Mutating a minibinder against an Amycolatopsis SRPBCC domain-containing protein

The binder covers a surface of helices and loops on an SRPBCC domain-containing protein from Amycolatopsis, where nonpolar side chains lie among charged and polar ones.

Target sequence: MDTWLGATERETGQREIGGQAGCSVRIRRSFPAPVGEVWSACTTRSRIDTWFLPVTGELRVGGTYQLESYAEGEIIRCEKPGFLSVTMAIQGAPGEAQLRLRENGEETVLEFEHTMAADAALWSAIAPEIGSAWEVALKYLERHLRGEQIDKSTFPTAADDELGSRCKKEWTAVVSG

Starting design, a helical minibinder of 75 residues: MRRLNFLSAIAEIFAGGDGFSRAERRRARRELRRLLREARAELERRGGDRAERRELRAVEFQERLVDAAERYLDA

All structures and changes in binding described here are computational predictions, not measurements.

At the start, binder helix 3 supplies most of the interface, lying across target I126, E129 and I130 and reaching target E68 and P156. Binder helix 1 meets target Q91, A93 and L122. Mutations always refer to the binder, and each variant is made from and compared with the current lead, initially the starting design.

1. S8R/A15N changes a helix 1 serine and a loop alanine, neither in steady contact with the target. Computed binding stays about level, and the pair is not kept. R8 finds no lasting partner and N15 only grazes target A117, A118 and L122, which probably adds too little to matter.

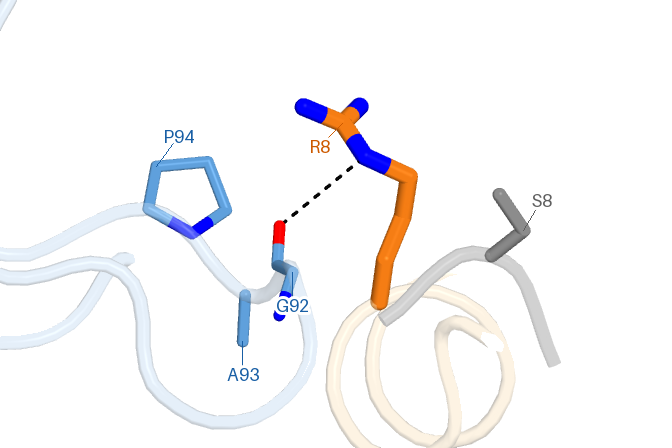
S8R near target G92, A93 and P94, with the old binder overlaid on the new pose, the old side chain gray, the new one orange and target residues blue. Each close-up shows one of several predicted models, with close polar atoms joined by dashes; the text counts only contacts that most of the models share.

2. A51I/A68F enlarges two helix 3 alanines: A51 brushes target E68 and S69, and A68 rests against target I126. Computed binding goes down sharply. The model gives no reliable pose. A phenyl ring may be too large for the space beside target I126, though A51I could also contribute.

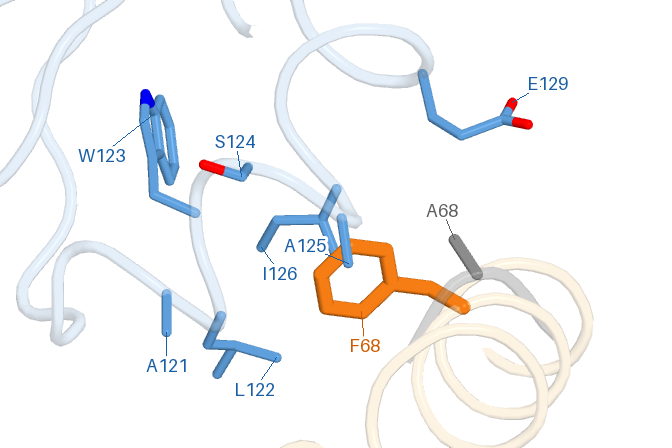
A68F overlaid on the earlier pose, near target L122, A125 and I126.

3. In R50N/L65E, both on helix 3, the old arginine just reaches target K152, while the leucine lies against target I126 and E129. The result is a large drop in computed binding. The binder can no longer be placed with confidence, plausibly because E65 brings a negative charge into nonpolar packing beside an acidic target residue.

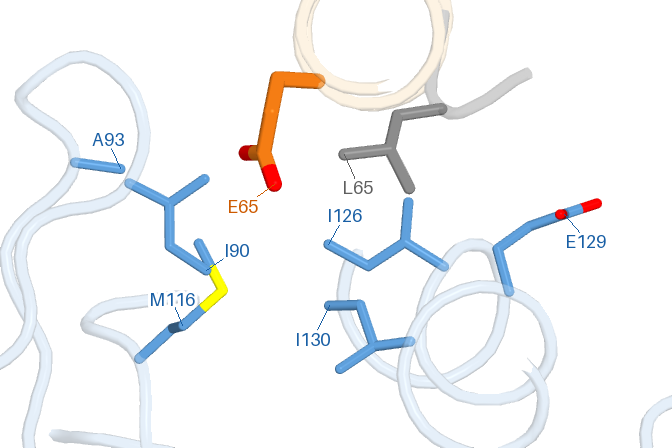
L65E overlaid on the earlier pose, near target I126, E129 and I130.

4. Q62H/R64Q replaces two helix 3 residues: Q62 contacts target Q91, and R64 forms a salt bridge with target E129 while lying near the like-charged target K168. Computed binding falls steeply. No dependable pose emerges. Losing the salt bridge is a likely cause, but its effect cannot be separated from that of the histidine.

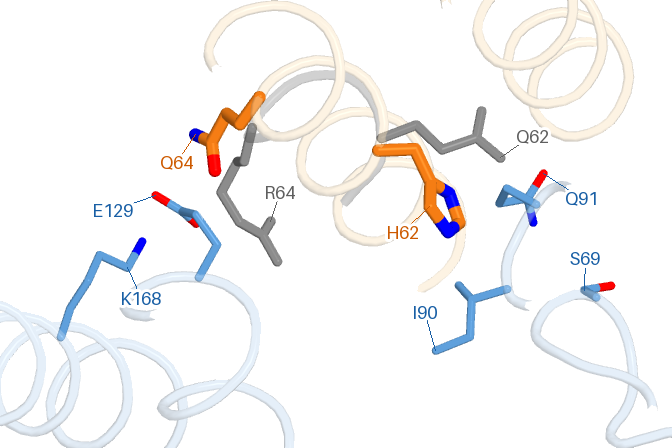
Q62H/R64Q with target Q91, E129 and K168.

5. A51V/R53V/L65A alters A51, at the edge of target E68 and S69, R53, which skims target S153, and L65, seated on target I126 and E129. Computed binding goes far down. The placement is uncertain, but alanine presumably leaves a gap where leucine fills the interface.

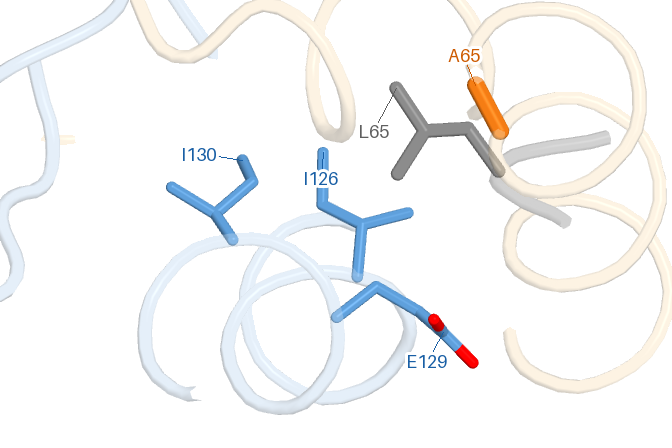
L65A overlaid on the earlier pose, facing target I126, E129 and I130.

6. A11V/R57W changes A11 in helix 1, which has no steady partner, and R57 in helix 3, which leans on target P156. Computed binding goes up, and this variant becomes the current lead. V11 meets target L122, and W57 spreads over target A133, F155 and P156. Either may help by burying more nonpolar surface. The pose also shifts: binder N5 gains target Q91 and G92, and binder L7 trades target Q91 for M116, while binder F14 and R54 lose their packing with target L122 and P54, respectively.

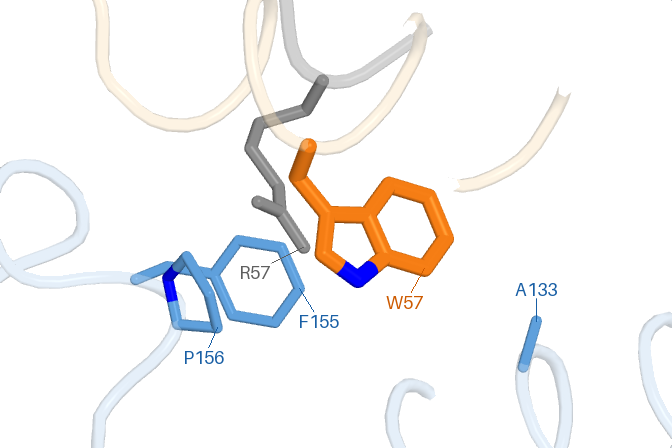
R57W with target A133, F155 and P156.

7. W57L/R64H replaces the tryptophan covering target A133, F155 and P156, and the arginine paired with target E129. A steep fall in computed binding follows, with no trustworthy pose. Leucine offers less surface than an indole ring, and histidine is shorter than arginine and mostly neutral, so both contacts probably suffer.

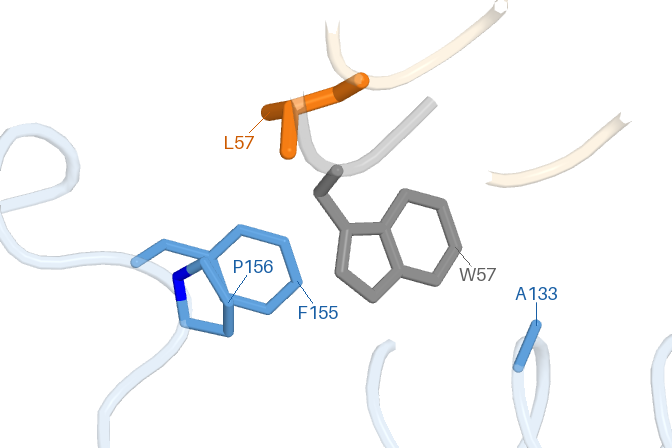
W57L with target A133, F155 and P156.

8. R53F/L65G changes R53, now hydrogen bonded to the backbone of target T154 and P156, and L65, still against target I126 and E129. Computed binding goes down heavily, and the model settles on no clear placement. Phenylalanine cannot make those hydrogen bonds, while glycine removes the packing side chain and tends to loosen a helix. Either could explain the loss.

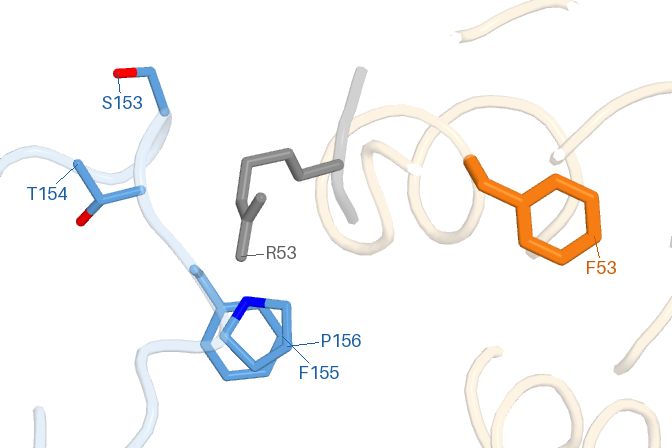
R53F overlaid on the earlier pose, beside target S153, T154, F155 and P156.

9. G16S/F20L involves two loop residues without steady target contacts. Computed binding rises, and both mutations pass into the current lead. S16 hydrogen bonds to target D119 through both backbone and side chain, while L20 finds no partner. A hydroxyl suits a carboxylate, making serine the likelier contributor, although it is not tested alone.

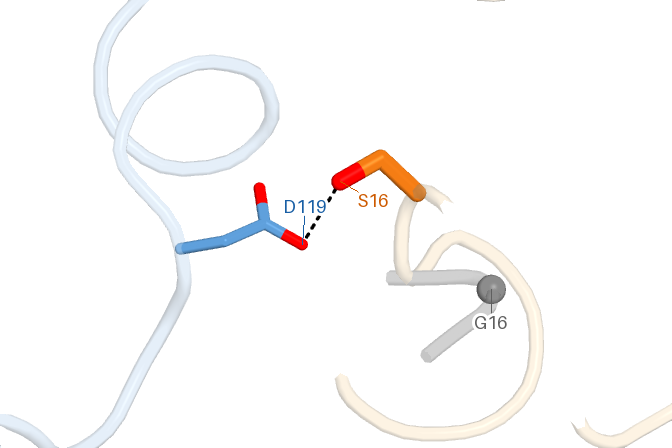
G16S beside target D119.

10. A58V/Q62E acts on helix 3, where A58 sits against target Y70 and Q62 packs with and hydrogen bonds to target Q91. There is little change in computed binding, so the current lead stands. E62 keeps a hydrogen bond to target Q91, which may limit any cost, and V58 only brushes that residue. A salt bridge from binder R3 to target E72 disappears.

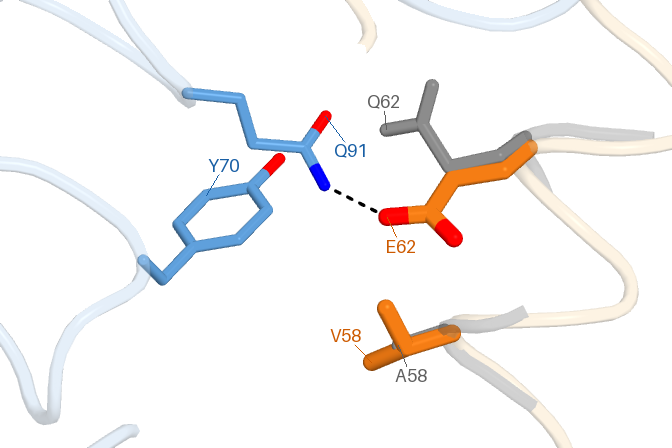
A58V/Q62E with target Y70 and Q91.

11. L7I/A68Y changes L7 in helix 1, nestled among target I90, A93 and M116, and A68, which now just skims target A125. Computed binding drops a long way, leaving no reliable pose. Isoleucine branches nearer the backbone and may fit poorly. Alternatively, an aromatic ring at binder position 68 may crowd the interface, as suspected in variant 2.

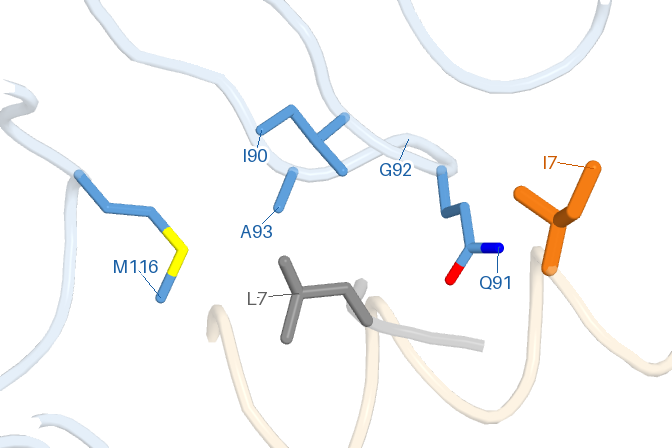
L7I overlaid on the earlier pose, among target I90, A93 and M116.

12. S8R/A15N/Y72A combines the first pair with a helix 3 mutation. S8 now lies on target G92 and shares a backbone hydrogen bond with target Q91, A15 grazes target D119, and Y72 rests on target A125. Computed binding goes up, and all three are carried forward. R8 keeps the serine's contacts, and A72 makes only light contact with target A125. N15 packs against target A118 and D119 and hydrogen bonds to the latter's backbone. The changes since variant 1 may have brought the asparagine within reach, but Y72A could also account for the gain.

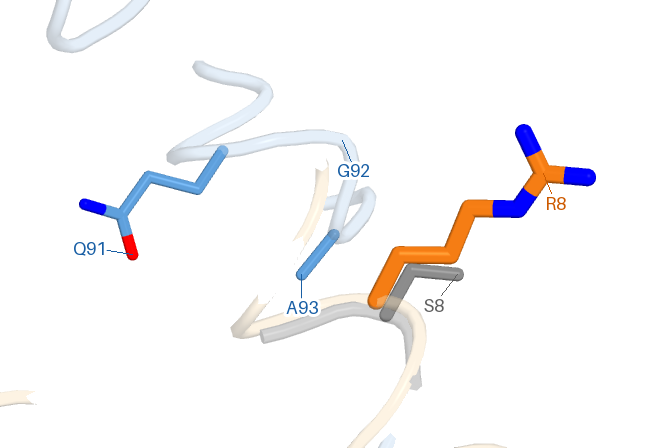
S8R with target Q91, G92 and A93.

13. R8E/A69M reverses the charge of R8, beside target Q91 and G92, and lengthens A69 in helix 3, which lightly touches target L122, A125 and I126. Computed binding goes down. E8 retains the arginine's contacts and M69 settles on target L122 and I126, but binder F14 loses target L122. The methionine may displace F14, or the negative charge may be unfavorable.

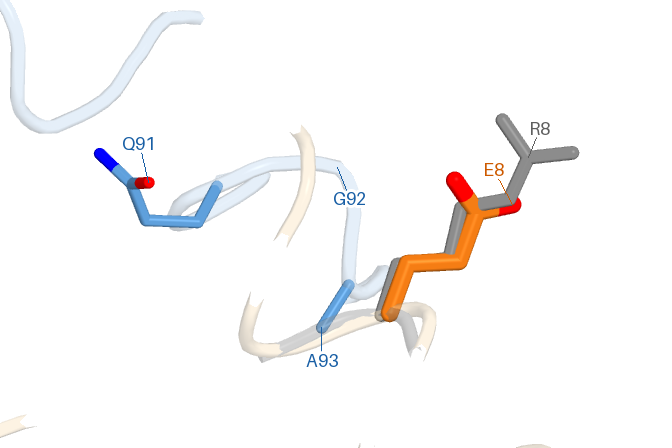
R8E with target Q91, G92 and A93.

14. F6Y/L35R/A51R changes one residue in each helix. F6 brushes target Q91, while L35 and A51 have no steady target partners. Computed binding is essentially unchanged, and nothing is kept. Y6 still only brushes target Q91 and neither arginine engages the target, consistent with the flat result.

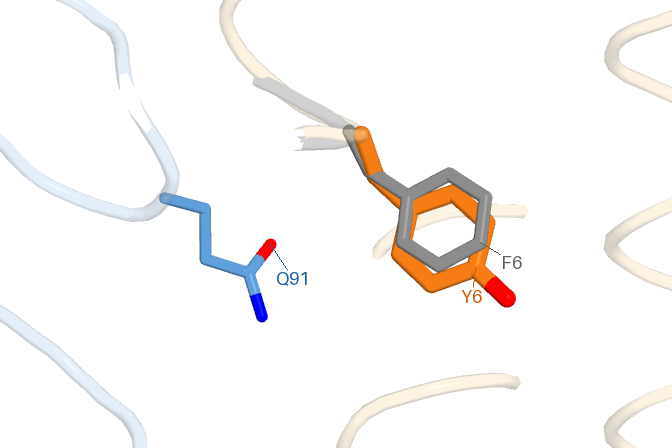
F6Y beside target Q91.

15. D49S/A51R replaces a loop aspartate and a nearby helix 3 alanine, both lacking steady target contacts. Computed binding holds about even, leaving the current lead in place. R51 lies against target E68, and binder L7 gains packing and a backbone hydrogen bond with target Q91. Binder R54 leaves target K152 and F155 for target P54. The contacts do not explain why this brings no gain.

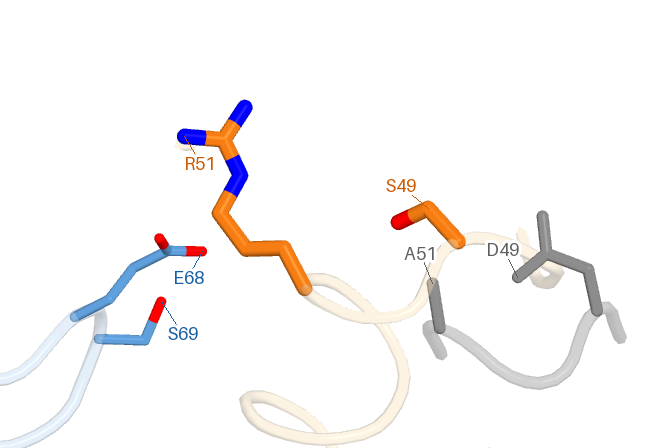
D49S/A51R near target E68 and S69, with the old binder overlaid on the new pose.

16. F6Y/Q62A changes two neighbors of target Q91: F6 grazes it and Q62 hydrogen bonds to it. Computed binding goes up, making this the current lead. A62 gives up that bond, but binder Y6 and L7 each pack against target Q91 and form backbone hydrogen bonds with it. Binder L4 gains target S69, binder N5 loses target Q91 and G92, and binder R54 moves away from the like-charged target K152. Since F6Y brings no evident gain in variant 14, the smaller residue at position 62 may be what lets helix 1 settle against this target loop, though neither mutation is tested alone.

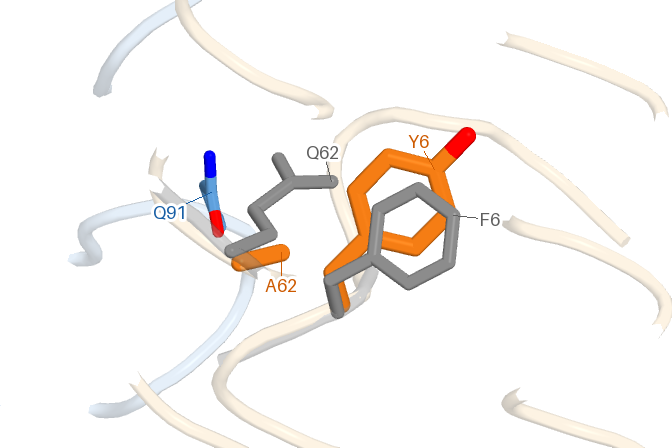
F6Y/Q62A around target Q91.

Variant 16 is the best design overall, with computed binding far above the start and a confidently predicted interface. It carries F6Y/S8R/A11V/A15N/G16S/F20L/R57W/Q62A/Y72A.

Final sequence: MRRLNYLRAIVEIFNSGDGLSRAERRRARRELRRLLREARAELERRGGDRAERRELWAVEFAERLVDAAERALDA

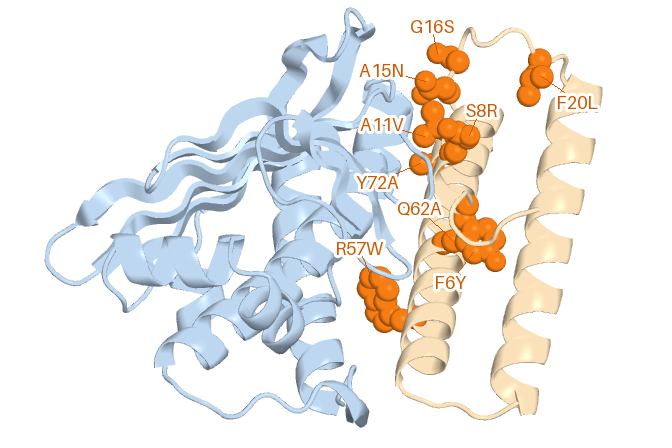
The final complex, with the target pale blue, the binder pale orange and side chains that differ from the start as orange spheres.

The predictions favor a binder whose helix 3 lays large nonpolar side chains on the target: W57 over target A133, F155 and P156, and F61 and L65 across target I126, E129 and I130. Beside them, binder R64 supplies a positive partner for target E129. In helix 1, the favored design fits L7 among target I90, A93 and M116 and offers the backbone of positions 6 to 8 to target Q91, with a small residue nearby at binder position 62. Short polar side chains at binder positions 15 and 16 appear to suit target D119.

The predictions argue against a charged or very small residue at binder position 65, loss of the arginine at 64, and aromatic rings at 68. Each of these appears only alongside other mutations, so the advice rests on repeated patterns rather than isolated effects.